Nanobody design against an Oscillospiraceae helix-turn-helix regulator

The target is a helix-turn-helix transcriptional regulator from Oscillospiraceae, possibly one domain of a larger protein.

Target sequence: MGTKTIGVVIKRFREKQRLSQEVLSGLANIDRSHLSKIELGLRSPTVNVLYKIADALNIKASDILIEAEKEECEEECLDKSAHKNRS

The site combines helix residues Gln17, Glu22, Val23, Gly26, Leu27, Arg32, Asp55, Ala56, Leu57 and Asp63 with loop residues Leu19, Asn29, Asn58 and Ile59. The binder is a nanobody, numbered sequentially rather than by an antibody scheme.

Starting nanobody: DVQLVESGGGSVQAGGSLRLSCAASGRTSGIIIFAWFRQAPGKEREFVVAIRRESGRPSYADSVKGRFTISVDNAKDTVYLQMNSLKPEDTAVYYCAALVRPEGTRMSRLYWGLGTQVTVSS

Backbone model:
């Protein structure tokens, strides 16, 4: 599971709920800068932090992981298709 | 939709206390978190405290721990914020917020009240 993919998924959930980073980080009881780094893919969330974020979004941590796995699979399939078609 | 009405704001001297209330109305059964935020002039809105409705589990910002206490009356759909040992830096507009998860979805939506002014004089 890529650090970048988890951050993109977290950002997507946050934006669908129209939450700022300030609001989400407050509800999750984590630093705003820590959330920003996670969303940018500069830091991997620990399991504890992932649960705090999911809790604040009122979703399961597994929902984040499932979406991240879907995103990663789609990226790999597109990359393989593009590479294959060029050959 | 959910509507939130804050009350209890006012002016107090440093060291004093105030009790804020926030009454929720509308489709309140979907509310999962009540929260308080505050915004001082020229500053970004900052988190103060949240409480999960089902468990009653609170989470406080470090700046208010030990001084502020959140509670909820589920029968009245009302959240309270007891603010003790108030400091001039607590002066702000306080906003009630409710995080609502509609039935049958995994997505939540945040609703805001109009805010109530708290002024703490030194």
């Amino acid at each position: 599971m890529g650090t970048k993919t988890i951050g993109v998924v977290i950002k997507r959930f946050r934006e669908k709920q129209r939450l700022s980073q300030e609001v989400l980080s407050g509800l999750a009881n984590i630093d705003r800068s820590h959330l920003s780094k996670i969303e940018l893919g500069l830091r991997s969330p620990t399991v504890n932090v992932l649960y705090k974020i999911a809790d604040a979004l009122n979703i399961k941590a597994s929902d984040i992981l499932i979406e991240a796995e879907k995103e990663e699979c789609e990226e790999e399939c597109l990359d393989k298709s593009a590479h294959k078609n060029r050959s | 939709d959910v509507q939130l009405v804050e009350s209890g704001g006012g002016s107090v001297q440093a060291g004093g206390s105030l009790r804020l209330s926030c009454a929720a109305s509308g489709r309140t059964s979907g509310i999962i978190i009540f929260a308080w935020f505050r915004q001082a002039p020229g500053k970004e809105r900052e988190f103060v405290v949240a409480i999960r409705r089902e468990s009653g589990r609170p989470s406080y910002a470090d700046s208010v721990k030990g001084r502020f206490t959140i509670s909820v009356d589920n029968a009245k759909d009302t959240v309270y914020l007891q603010m003790n040992s108030l400091k001039p830096e607590d002066t702000a507009v306080y906003y009630c917020a409710a995080l609502v998860r509609p039935e049958g979805t995994r997505m939540s939506r945040l609703y805001w009240g109009l805010g109530t002014q708290v002024t703490v004089s030194s």

Every structure and outcome here is a computational prediction, and none comes from an experiment. Each variant is made from and compared with the parent sequence, meaning the best design so far.

The first variant, R52T+M107G+S108A, shortens one CDR2 and two CDR3 side chains. The starting nanobody cannot be placed reliably on the target, so its residues have no assignable contacts. The combination is predicted to weaken binding. The variant has no dependable pose either, and the three effects cannot be separated.

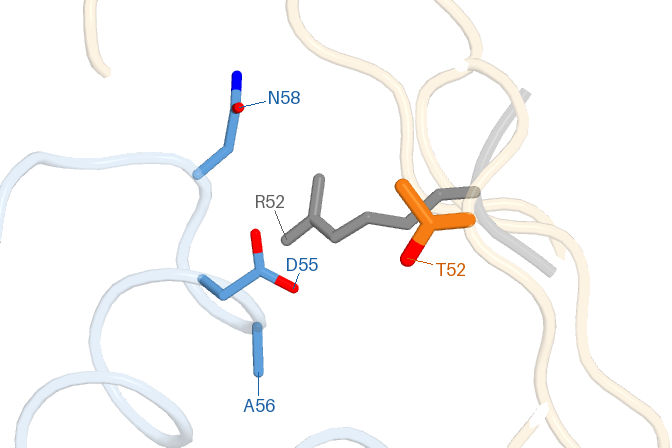
R52T is shown with the old side chain in gray, the new one in orange, and target Asp55, Ala56 and Asn58 in blue. Dashes in these pictures mark polar contacts in a single prediction; the text counts only contacts that most of the models share.

R52I alone exchanges the same CDR2 arginine for a branched hydrophobic residue. This is expected to hurt. Placement stays uncertain, but both results are consistent with a need for arginine's charge or reach.

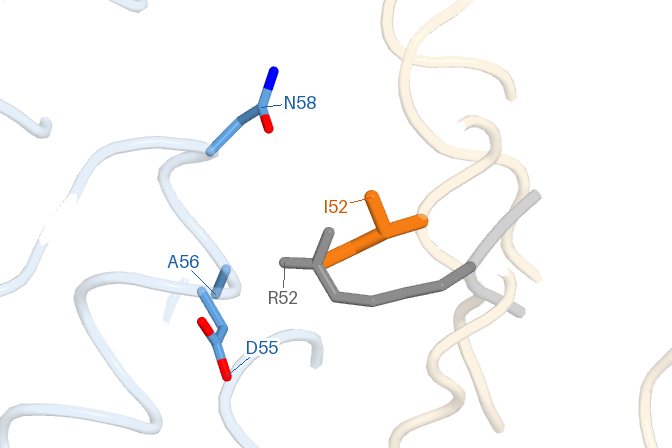
R52I is shown with target Asp55, Ala56 and Asn58.

A35I adds bulk to a CDR1 alanine whose partners are unknown. The replacement is predicted to be tolerated, with little change either way. It yields no convincing interface and is not carried forward.

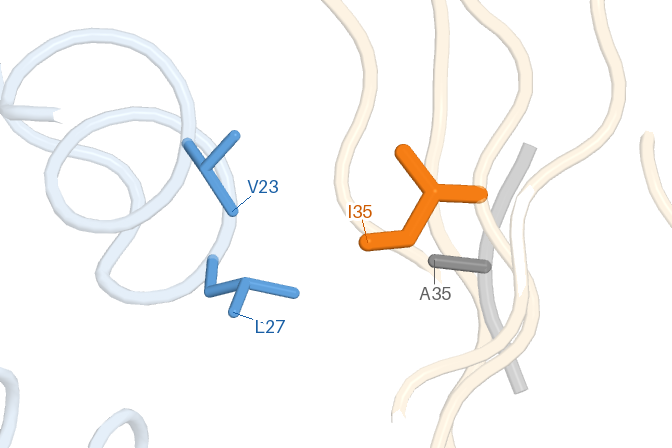
A35I is shown with target Val23 and Leu27.

R106V puts a short, nonpolar side chain in place of a CDR3 arginine. Weaker binding is predicted, and there is no trustworthy structure to explain why.

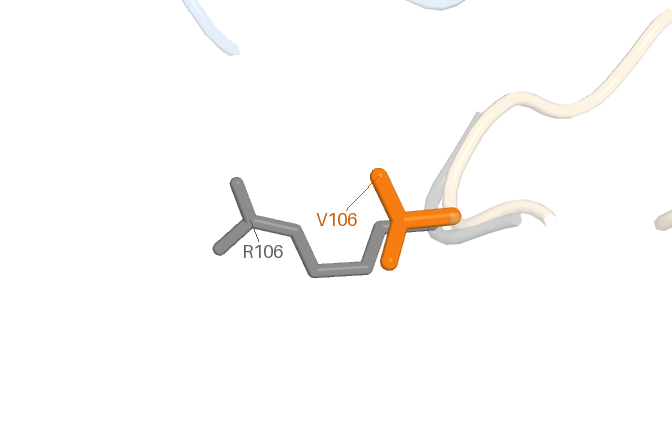
R106V is shown with the old binder overlaid on the new pose and no target residue near enough to draw.

I32P+A50H+S108D brings proline into CDR1, histidine into CDR2 and a negative charge into CDR3. Together they are predicted to be damaging. The binding mode remains unresolved, and any of the three could be responsible.

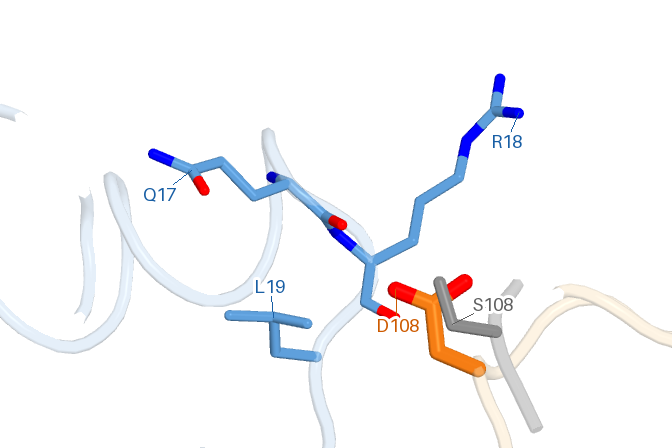
S108D is shown in an overlay with target Gln17, Arg18 and Leu19.

S108Y keeps a hydroxyl at this CDR3 position but mounts it on a large aromatic ring. The change is expected to hurt. Space may be limited here, although no reliable contacts are available to confirm that.

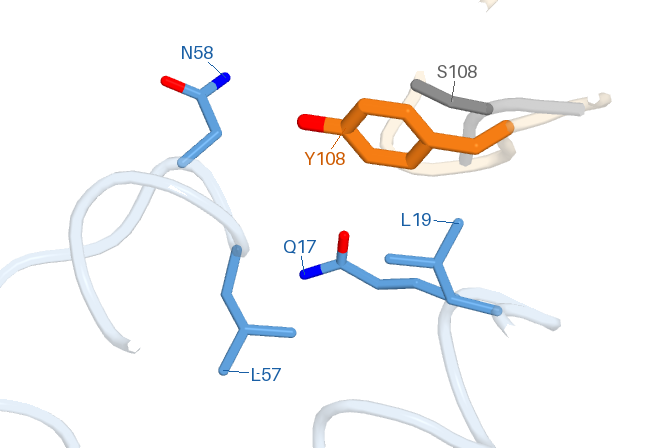
S108Y is shown in an overlay with target Gln17, Leu19, Leu57 and Asn58.

R109E reverses the charge of the neighboring CDR3 residue. The reversal is predicted to weaken binding. With the complex still undefined, the loss cannot be tied to a particular charge pair.

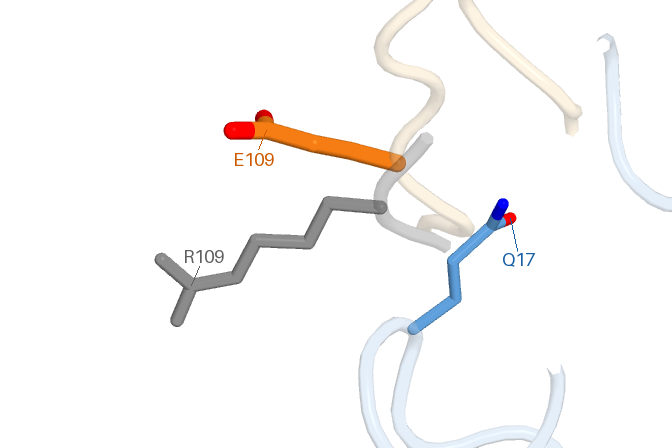
R109E is shown with target Gln17.

S59L+R101N+S108Q makes a CDR2 serine hydrophobic and introduces two amide side chains into CDR3. This set is predicted to be damaging. It offers no settled pose to interpret, and the starting nanobody remains the parent sequence.

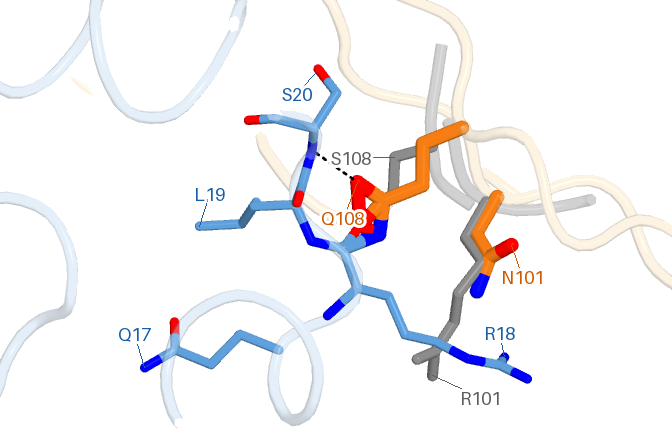
S108Q and R101N are shown in an overlay with target Gln17, Arg18, Leu19 and Ser20.

R101A+P102L+M107G removes a charge, a proline ring and a long side chain from CDR3. The variant is predicted to strengthen binding greatly and becomes the parent sequence. A well-defined pose now appears, in which the backbone of binder Gly107 hydrogen bonds to target Asn58, including a direct backbone-to-backbone pairing. Binder Ala101 and Leu102 only graze that asparagine. Glycine plausibly lets the two main chains approach closely, while the other replacements may reshape the loop. Credit belongs to the set, especially as M107G brings no predicted gain when paired with R52T and S108A.

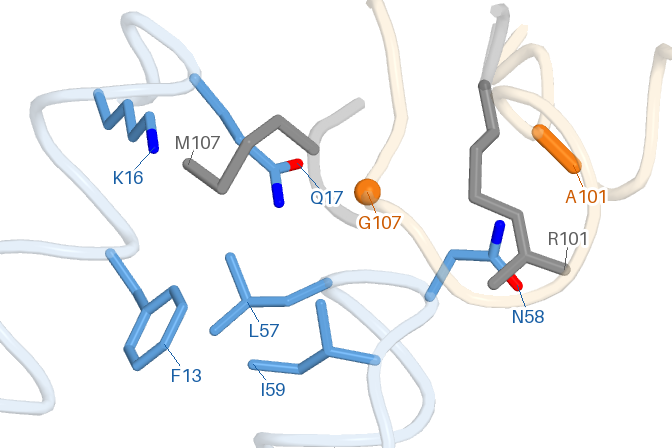
M107G and R101A are shown with target Phe13, Lys16, Gln17, Leu57, Asn58 and Ile59.

G107W places the largest side chain where the binder backbone bonds to target Asn58. It is predicted to be severely damaging. The nanobody no longer has a credible placement, probably because an indole ring cannot fit where the chains run so close together.

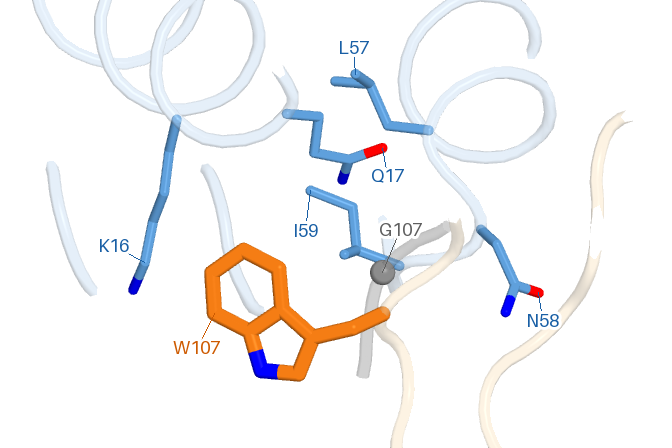
G107W is overlaid on the earlier pose with target Lys16, Gln17, Leu57, Asn58 and Ile59.

G107L gives the same Asn58-bonded glycine a medium-sized aliphatic side chain. This is expected to hurt. Leu107 rests against target Lys16 and Gln17, but the pose shifts and the Asn58 bonds disappear. Binder Phe47 and Ser108 also lose hydrogen bonds to target Glu22 and Gln17, respectively. Binder Phe37 takes over from Leu99 against target Leu27, while binder Arg52 and Ser59 gain hydrogen bonds to the target's Asp55 backbone and Asn29. These gains apparently do not repay the loss of the close backbone pairing.

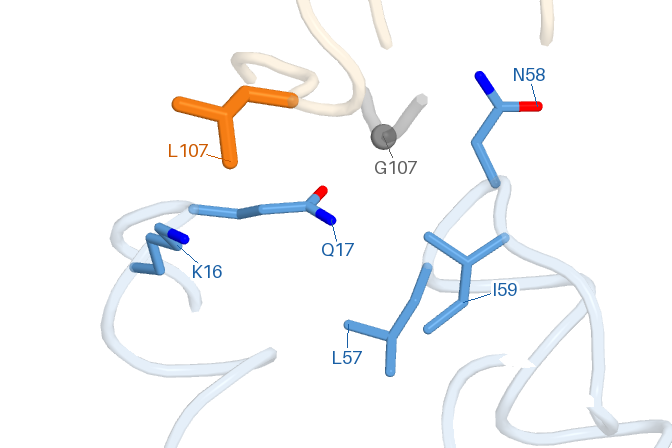
G107L is shown with target Lys16, Gln17, Leu57, Asn58 and Ile59.

L110E introduces a charge at the CDR3 leucine that lies against target Leu19. Binding is predicted to weaken. In a shifted pose, Glu110 touches target Leu19 and Val23, binder Leu99 reaches Leu19, and binder Arg45 forms a salt bridge with target Glu22. However, the backbone bonds from binder Phe47 to Glu22 and from Gly107 to Asn58 are lost. A carboxylate is costly to remove from water and probably suits this nonpolar patch poorly.

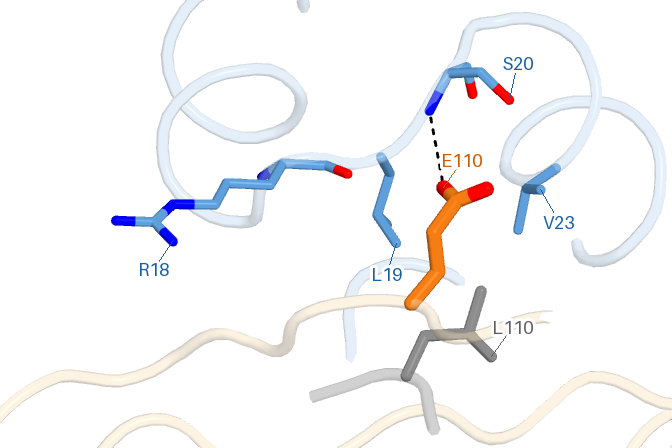
L110E is shown with target Arg18, Leu19, Ser20 and Val23.

L99N+L102Y+G107K alters three CDR3 residues: Leu99 contacts target Leu27, Leu102 brushes target Asn58, and Gly107 bonds to that asparagine. The combination is expected to hurt. The nanobody adopts a different pose, with Asn99 bonding to the target backbone at Arg18 and Ser20 and lying against Leu19 and Val23. The backbone of binder Tyr102 bonds to target Arg18, which Lys107 scarcely reaches. Losing glycine is a likely contributor, given the single replacements at 107, but its share is not isolated.

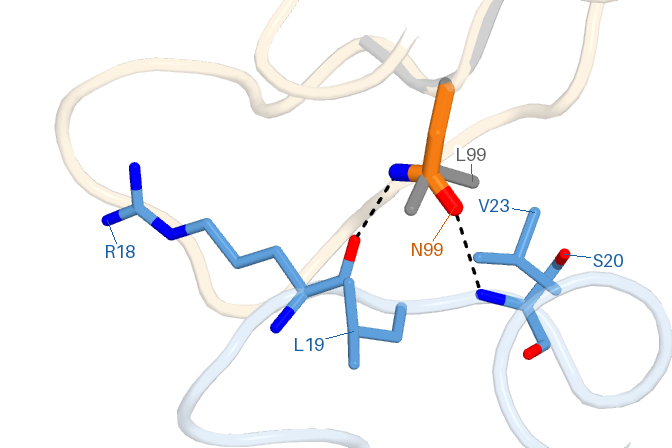
L99N is shown in an overlay with target Arg18, Leu19, Ser20 and Val23.

S108A removes the hydroxyl from a serine that hydrogen bonds to target Gln17 through both its side chain and its backbone. The replacement is predicted to be advantageous and joins the parent sequence. Ala108 keeps only the backbone bond. The contacts alone do not explain the gain, though the hydroxyl may cost more to desolvate than its bond returns. A preference for a small nonpolar residue would also fit the earlier tyrosine, aspartate and glutamine variants. Alanine's earlier appearance, in the first variant, is confounded by R52T and a different CDR3.

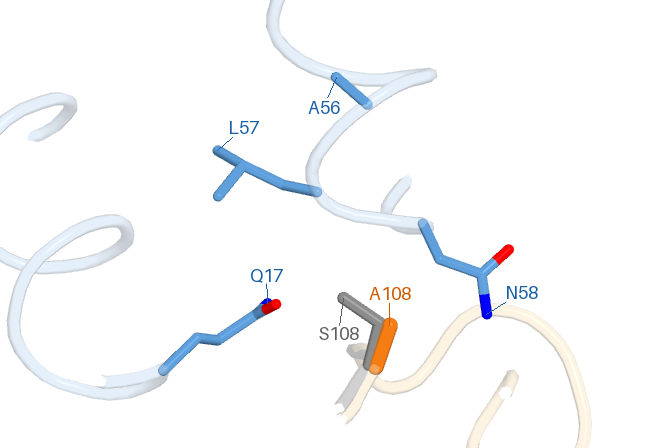
S108A is shown with target Gln17, Ala56, Leu57 and Asn58.

R106P replaces an arginine that makes only glancing contact with target Asn58 and Ile59. It is expected to help and is carried forward. Pro106 lightly touches the same residues and target Asp63, while binder Gly104 loses a backbone bond to Asn58 and Thr105 loses its packing against Ile59. The benefit may therefore come from proline restricting the loop beside Gly107. Valine also removes the charge without a predicted benefit, which fits this reading, although that comparison uses the starting nanobody.

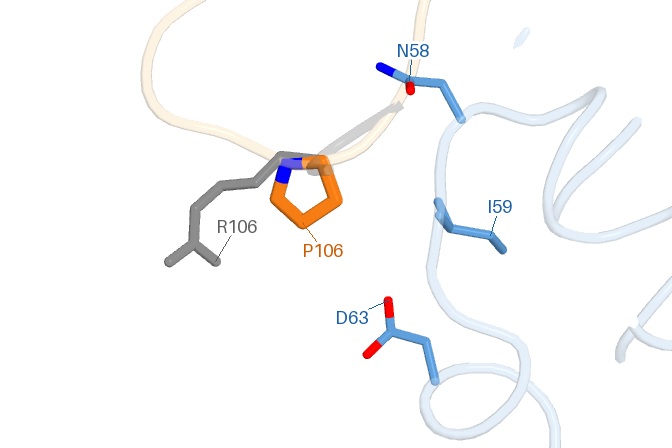
R106P is shown with target Asn58, Ile59 and Asp63.

I32V trims one carbon from the CDR1 isoleucine that sits against target Asn58. Predicted binding is essentially unchanged, and the parent sequence keeps isoleucine. Val32 makes only marginal contact with Asn58, suggesting that the extra packing contributes little.

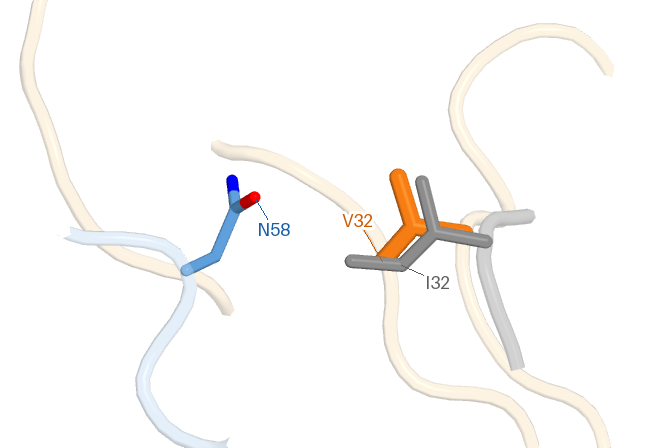
I32V is shown with target Asn58.

L110V shortens the leucine facing target Leu19 while keeping it hydrophobic. The replacement is predicted to weaken binding. Val110 still meets Leu19, but binder Phe47 loses its backbone bond to target Glu22. Binder Arg52 gains a bond to the target's Asp55 backbone, and binder Ser59 trades packing for a hydrogen bond with target Asn29. Taken with L110E, this suggests that leucine's reach and nonpolar shape both help seat the nanobody.

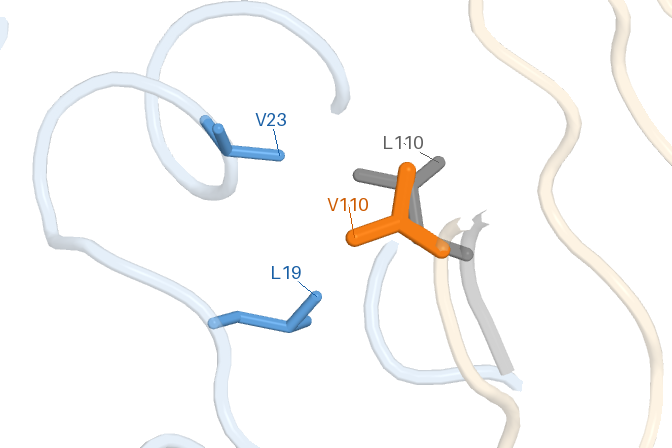
L110V is shown with target Leu19 and Val23.

The best design overall is R101A+P102L+R106P+M107G+S108A, with every replacement in CDR3. It is predicted to bind far more strongly than the starting nanobody, and its interface is modelled with confidence.

Final nanobody: DVQLVESGGGSVQAGGSLRLSCAASGRTSGIIIFAWFRQAPGKEREFVVAIRRESGRPSYADSVKGRFTISVDNAKDTVYLQMNSLKPEDTAVYYCAALVALEGTPGARLYWGLGTQVTVSS

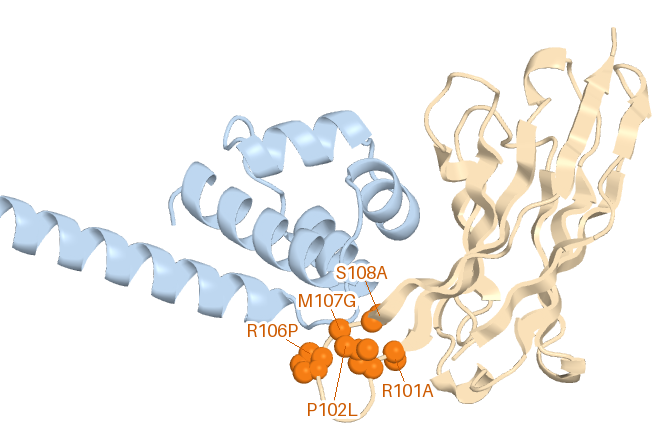
The final complex is shown with the target in pale blue, the binder in pale orange, and side chains that differ from the start as orange spheres.

The predictions favor a binder that brings its CDR3 backbone close to the target, with Gly107 bonding to target Asn58 and Ala108 to target Gln17. That stretch does best with proline at 106, no side chain at 107 and a small nonpolar one at 108, in a loop that also carries Ala101 and Leu102. The target's nonpolar patch is covered by aliphatic and aromatic binder residues: Leu110 on Leu19, Leu99 on Leu27, framework Phe37 and Trp112 on Val23, and framework Phe47 on Gly26, with its backbone bonded to Glu22.

Around these, binder Arg52 and Glu44 form salt bridges with target Asp55 and Arg32, binder Ser59 lies against target Asn29, and binder position 32 accepts isoleucine or valine beside Asn58. The framework roles rest on the modelled structure alone. The predictions argue against bulk at 107 or 108, a negative or shorter side chain at 110 and, more tentatively, removing Arg52. They also disfavor gaining new contacts at the expense of the backbone pairing with target Asn58.